# Reading a minibinder's interface with Complexin-2

A lone phenylalanine stands out in this helical site on Complexin-2 from Oscillospiraceae, among small alanines and many charged side chains. We follow a 90-residue minibinder as it is mutated against this surface. All structures and binding effects here are computed, not measured.

Target sequence: MEQILDVLYNYIQENRIAYYLNGDPEYCLAGRRMDEAEEWLEANLPPEARARLERLAAARAERDFRYERALFRCGLGLGLELAGSGWLPG

Starting binder: GKTIVLSSRPTPKRAYYTAKLNPNTSVVFKLKKEKGKVKLNIFIFQSNLSLDETKEYEREVDLDDDVDFNDPKDIKKIRKLILKLIKELQ

Computed backbone of the complex, before any changes:
């Protein structure tokens, strides 16, 4: 079961999520804002602080990875429960 | 076969790819567009080390700066590149 969930997650990451997110203008705007802020910080921080900023961003990416994977599993599980419960009237 | 889970959340100029190498070790790959190039930083996180002890490596990668971190074709190319790098780290 775990391996199948990881395969599905990779499939979404590679083939589906970009189409969804590219059509979300607020997500795209947030990405541009992130780039702008990081560029300012990189240009204005001393080297040691820049190194800490880079490590913070990487640590955040690691934490977010675990959160995203958990969210995917919870969402899939709820969807299966709804389908199995006869959610659709009929 | 072993499935490596690889997650990312790109912006126009940056992309962070995260994978777990083993129970105690995660790696974050940061791609950044810089003046005609794509630059790669690799951060290796281990469970027993502090943020200041995170190991960091820098490389140049075979990607033109017109790569689109949010385009599905480029995402597939980048994921393939990163999976190769993961094999080299192990």
């Amino acid at each position: 079961m775990e391996q199948i969930l990881d395969v599905l997650y990779n499939y979404i990451q590679e083939n589906r999520i970009a189409y969804y997110l590219n059509g979300d203008p607020e997500y795209c705007l947030a990405g541009r804002r992130m780039d702008e802020a990081e560029e300012w910080l990189e240009a204005n921080l001393p080297p040691e602080a820049r190194a800490r900023l880079e490590r913070l961003a990487a640590a955040r990416a690691e934490r977010d990875f675990r959160y995203e994977r958990a969210l995917f599993r919870c969402g899939l599980g709820l969807g299966l429960e709804l389908a199995g419960s006869g959610w659709l009237p009929g | 076969g072993k499935t490596i889970v690889l997650s990312s959340r790109p912006t126009p100029k940056r992309a962070y790819y995260t994978a777990k190498l083993n129970p105690n070790t995660s790696v974050v790959f940061k791609l950044k567009k810089e003046k005609g190039k794509v630059k790669l930083n690799i951060f290796i996180f281990q469970s027993n080390l502090s943020l200041d002890e995170t190991k960091e490596y820098e490389r140049e990668v075979d990607l033109d700066d017109d790569v689109d971190f949010n385009d599905p074709k480029d995402i597939k190319k980048i994921r393939k590149l990163i999976l190769k790098l993961i094999k080299e780290l192990q």

Each variant is built on the best design so far, called the reference. Mutations are always in the binder, and the partners they contact belong to the target.

## 1. V5->T/S7->A

V5 rests against target D6, Y9 and F65, while S7 hydrogen-bonds to Y9 and E68. The mutations are predicted to leave the binder about as potent as the reference, which stays. T5 keeps valine's neighbours, and A7 loses the hydrogen bonds but touches Q13, suggesting that serine's hydroxyl is dispensable here.

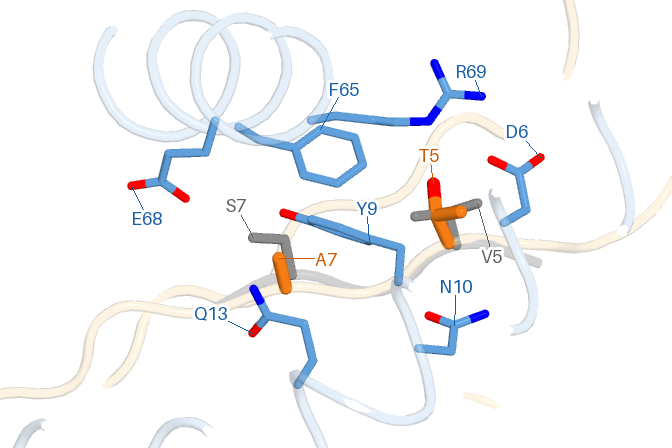
V5->T/S7->A near target Y9, F65 and E68, with old side chains gray, new ones orange and target residues blue. In every panel, a dashed line is a polar contact in that particular model; only those that persist from model to model count as bonds in the text.

## 2. L6->A/K13->W/K76->R

The L6 backbone bonds to target N10, K13 forms a salt bridge with E39, and K76 contacts E14 and N15. Predicted binding deteriorates. W13 lies against R32 and D35 without the bridge, R76 only grazes E14, and binder positions 4 and 6 lose their backbone bonds to N10. Any of these losses could matter.

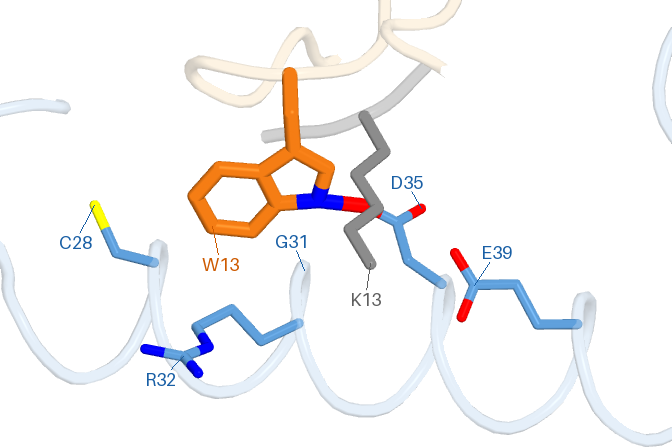
K13->W beside target R32, D35 and E39.

## 3. S8->Q/P12->G/T18->V

The S8 backbone bonds to target Q13, P12 touches G31 and R32, and T18 meets E62 and F65. Binding is expected to increase, and this variant becomes the reference. Q8 adds side-chain hydrogen bonds to Q13, the G12 backbone bonds to D35, and V18 reaches A61. Better polar pairing and nonpolar packing may both contribute.

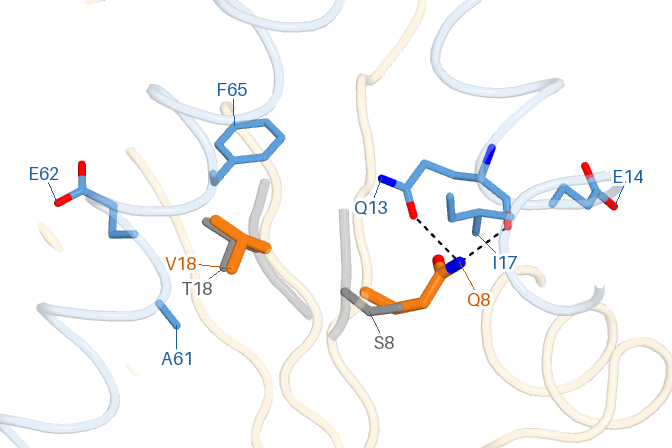
T18->V and S8->Q with target Q13, A61, E62 and F65.

## 4. L51->F/L83->K

L51 leans on target R55 and bonds to it through the backbone; L83 has no lasting partner. Modelled potency is about equal, so the reference stays. F51 preserves both interactions and K83 merely brushes E14. Phenylalanine apparently substitutes for leucine against the long arginine side chain.

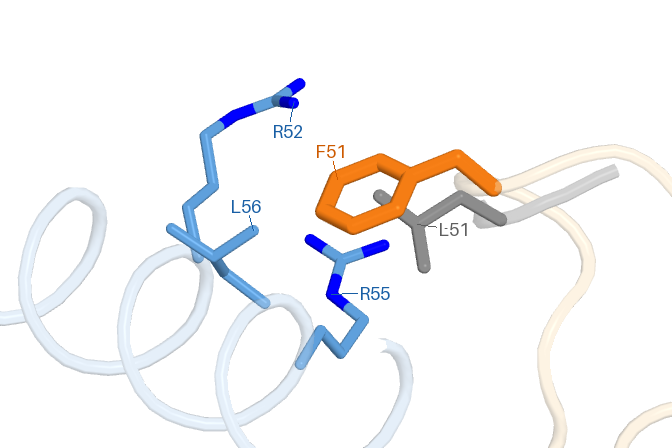
L51->F beside target R52, R55 and L56.

## 5. I4->L/L51->D/R59->Y

The I4 backbone bonds to target N10, L51 lies against R55, and R59 makes no stable contact. Computed binding weakens. L4 and D51 keep their backbone bonds and Y59 stays unengaged, but both position 51 and binder F43 stop packing against R55. An opposite charge may be poor compensation for that lost surface.

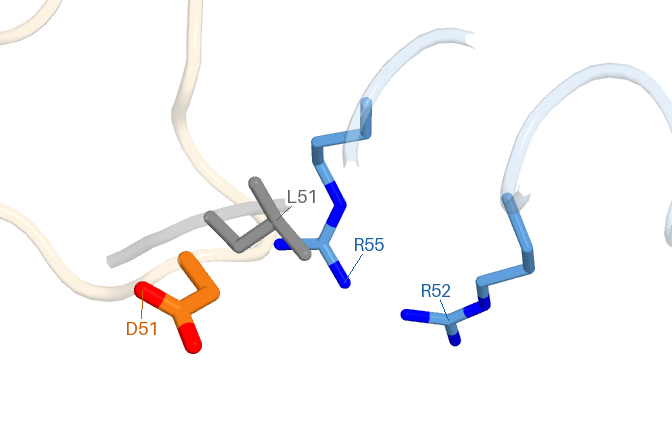
L51->D near target R52 and R55.

## 6. V5->D/G12->T/P72->S

V5 sits among target D6, Y9, F65 and R69, G12 bonds to D35, and P72 touches Y19. Binding is expected to decrease. D5 gains a salt bridge to R69 but puts negative charge beside D6, a plausible cost. T12 keeps the backbone bond, while S72 loses the Y19 contact.

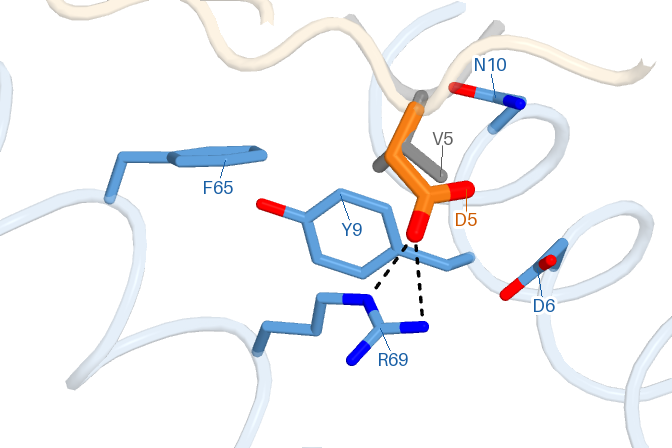
V5->D among target D6, Y9, F65 and R69.

## 7. K13->T/R14->K

K13 pairs with target E39, and R14 with D35, E38 and E42. These mutations are predicted to make the binder less potent. T13 retains only its backbone bond to D35, and K14 bridges E38 and E42 but not D35. Lysine probably spans this acidic cluster less well than arginine's broad guanidinium, though both mutations remove salt bridges.

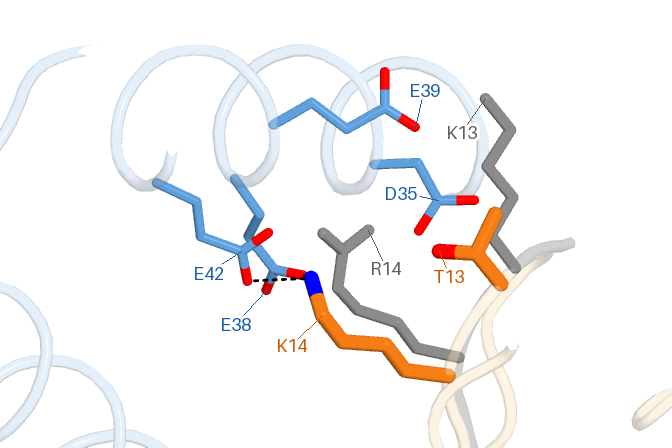
R14->K and K13->T facing target D35, E38, E39 and E42.

## 8. R14->H/A19->M/T54->Y

R14 engages the acidic cluster, A19 grazes target F65, and the T54 backbone bonds to R55. Predicted binding deteriorates sharply. H14 offers hydrogen bonds in place of salt bridges, M19 remains peripheral, and Y54 trades its backbone bond for packing as binder F43 and L51 lose theirs against R55. Lost charge and disturbed packing are both likely costs.

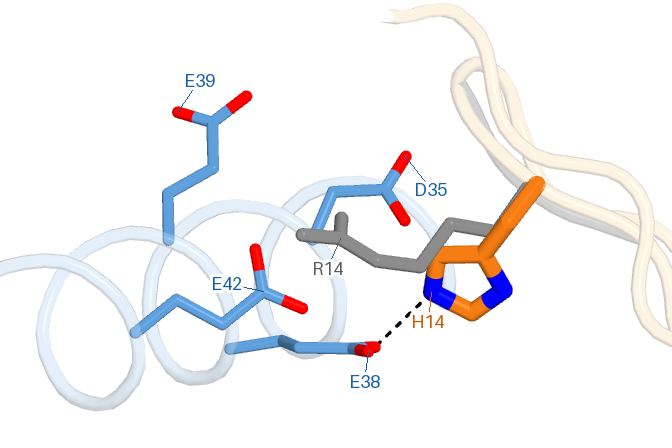
R14->H facing target D35, E38 and E42.

## 9. V5->T/T54->I

V5 touches target D6, Y9, F65 and R69, and T54 has its backbone bond to R55. Binding is expected to rise, making this the new reference. T5 hydrogen-bonds to R69 while keeping its other neighbours, I54 retains the backbone bond, and binder L51 now reaches R52. Threonine's valine-like shape and added hydroxyl seem to suit this partly polar spot, but it brought no predicted gain alongside S7->A, so I54 may matter too.

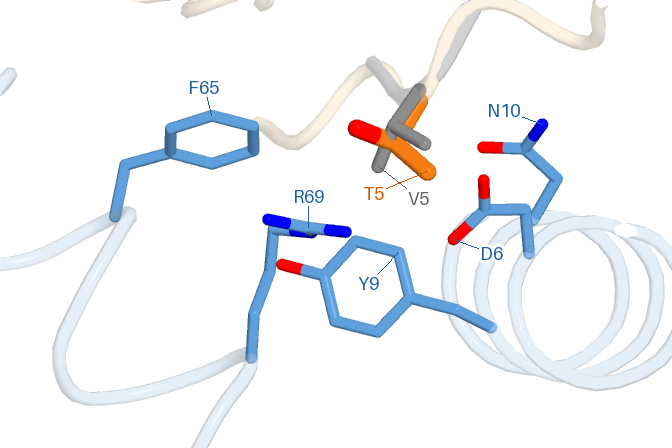
V5->T among target D6, Y9, F65 and R69.

## 10. F43->Y/L51->D

F43 covers target E54 and A58, and L51 lies along R52 and R55. The modelled binder is less potent than the reference. Y43 shifts from E54 to R55, and D51 again keeps only its backbone bond. The repeat casts suspicion on aspartate, although neither variant tests it alone.

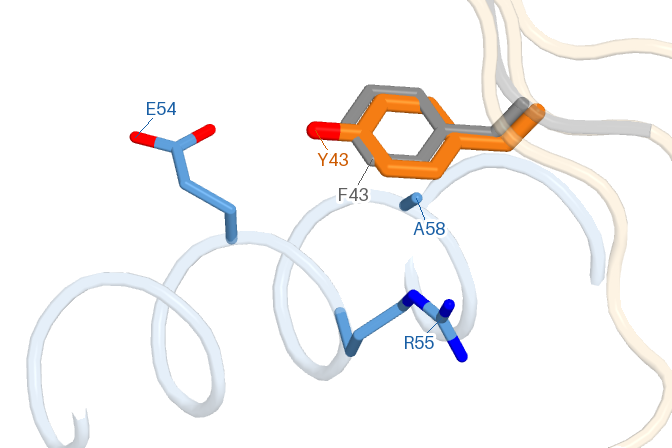
F43->Y beside target E54, R55 and A58.

## 11. K13->T/K32->Y

K13 and K32 form salt bridges with target E39 and E42, respectively. Computed binding holds roughly steady, and the reference is kept. T13 hydrogen-bonds to D35 and E39, while Y32 disengages. Both lysines look replaceable, which points to R14->K as the likelier cost in variant 7.

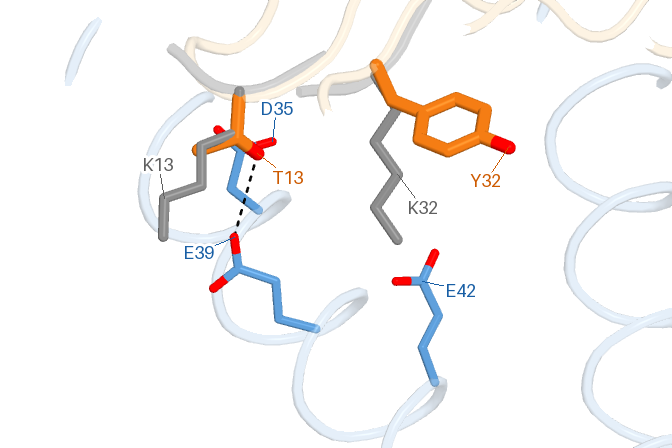
K13->T/K32->Y near target D35, E39 and E42.

## 12. T5->E/F45->V

T5 hydrogen-bonds to target R69 beside D6, and F45 covers A58, A59 and E62. Binding is expected to fall. E5 bridges R69 and R73 but, like aspartate, crowds D6 with negative charge. V45 no longer reaches the alanines, so repulsion and lost packing may outweigh the new bridges.

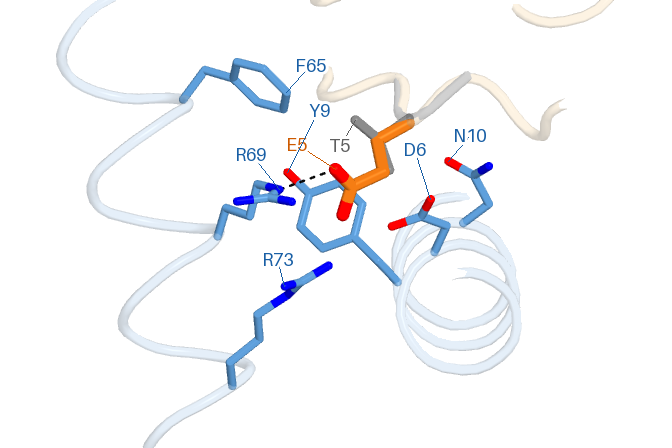
T5->E among target D6, F65, R69 and R73.

## 13. T11->I/L51->Y/K76->Q

T11 hydrogen-bonds to target D35, L51 rests on R52 and R55, and K76 contacts E14 and N15. The mutations are predicted to leave the binder far less potent. Y51 still engages R52 and R55, and Q76 keeps lysine's partners. I11, however, shifts to M34, and binder residues 11 to 13 all lose their hydrogen bonds to D35, perhaps the main damage.

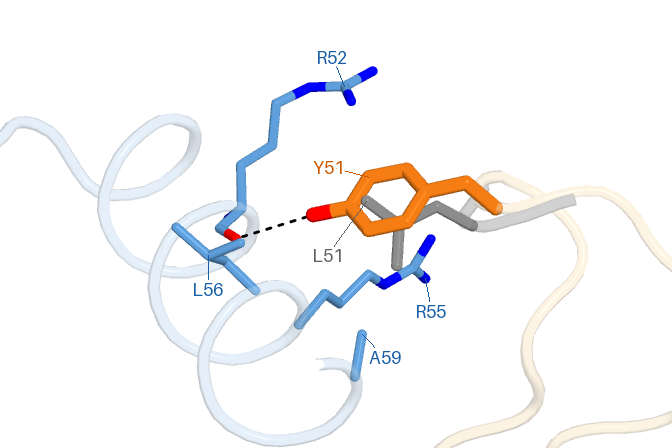
L51->Y near target R52, R55, L56 and A59.

## 14. G1->Y/R14->Y/R79->L

G1 skims target Q3, R14 bridges D35 and E38, and R79 hydrogen-bonds to N10. Modelled binding deteriorates greatly. Y1 finds no stable partner, L79 loses the N10 bond, and Y14 contacts the acidic cluster without salt bridges. This again suggests a need for arginine at 14, without isolating it.

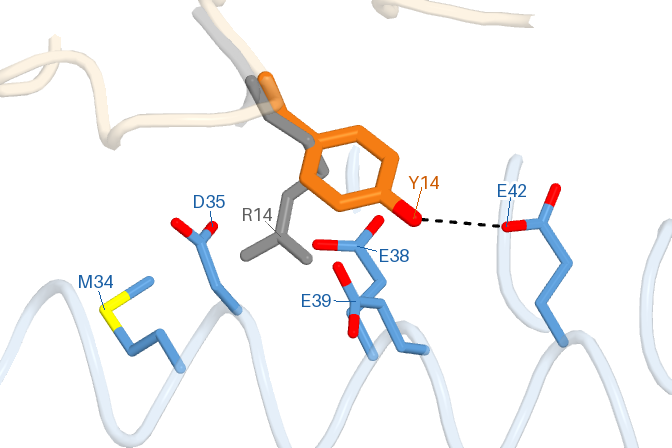
R14->Y facing target D35, E38 and E42.

## 15. I4->E/P23->I/F45->K

The I4 backbone bonds to target N10, P23 brushes R66, and F45 covers A58, A59 and E62. Binding is expected to drop steeply. E4 keeps the backbone bond, I23 disengages, and K45 pairs with E62 but leaves the alanines. Their small methyl groups probably favor a broad nonpolar partner.

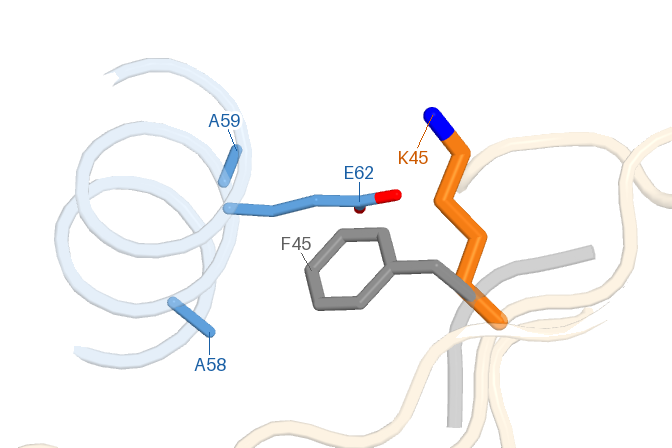
F45->K beside target A58, A59 and E62.

## 16. T3->I/K30->Y

T3 touches target D6, and K30 bridges E38 and E54. Predicted potency is about unchanged, and the reference stays. I3 adds contact with Q3, and Y30 rests on E54 without the bridges. Binder K32 and N41 pick up polar contacts to E54, which may compensate.

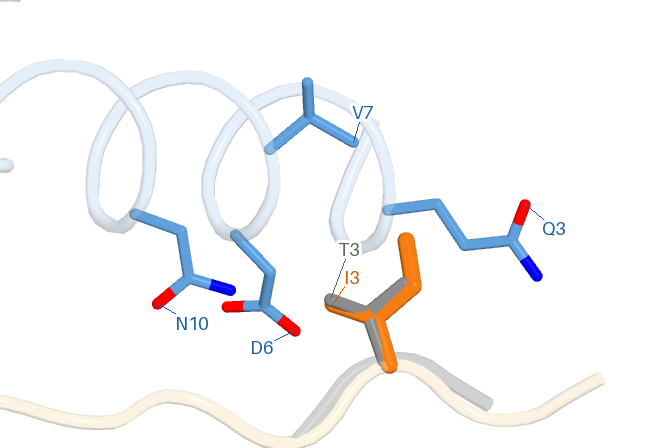
T3->I near target Q3, D6, V7 and N10.

## 17. S7->A/Q8->I/S47->K

S7 touches target Y9 and F65, Q8 hydrogen-bonds to Q13, and S47 has no regular partner. Computed binding worsens markedly. A7 only grazes Q13, I8 trades the Q13 bonds for contact with F65, and K47 remains unengaged. Since S7->A appeared tolerated in variant 1, losing glutamine is the likelier cause.

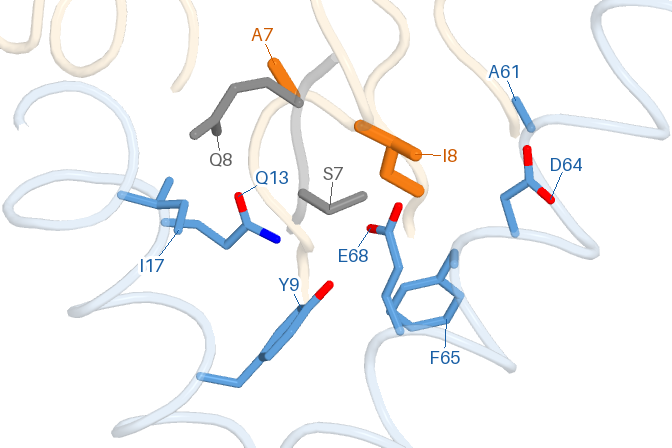
Q8->I and S7->A with target Y9, Q13 and F65.

## The final design

The best design is variant 9, carrying V5->T/S8->Q/P12->G/T18->V/T54->I. It is predicted to bind far better than the start, and its interface is modelled with confidence.

Final binder: GKTITLSQRPTGKRAYYVAKLNPNTSVVFKLKKEKGKVKLNIFIFQSNLSLDEIKEYEREVDLDDDVDFNDPKDIKKIRKLILKLIKELQ

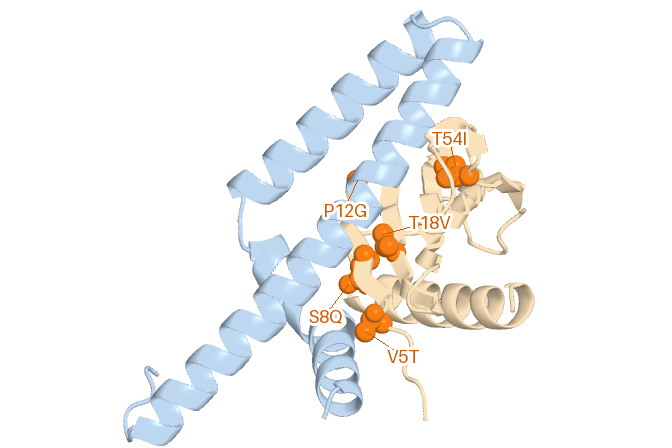
The final complex, with the target pale blue, the binder pale orange and side chains that differ from the start as orange spheres.

## What this target wants

The predictions favor arginine at binder position 14, facing target D35 and E38, with the preceding loop hydrogen-bonded to D35 through T11 and the backbone. Near the binder's N-terminus, they favor backbone bonds to target N10, threonine at 5 beside R69, and glutamine at 8 against Q13.

Nonpolar side chains are favored along the helix bearing target F65: valine at binder position 18 against A61 and F65, phenylalanine at 45 over A58 and A59, and leucine or phenylalanine at 51 against R55. The binder's lysines at 13, 30 and 32 appear more negotiable.

Because the mutations came in groups, these assignments remain inferences. The predictions argue against acidic residues at binder positions 5 and 51, isoleucine at 8 or 11, replacing R14, and a small or charged residue at 45. A new salt bridge is no assurance of better predicted binding when it comes with a nearby like charge or lost packing.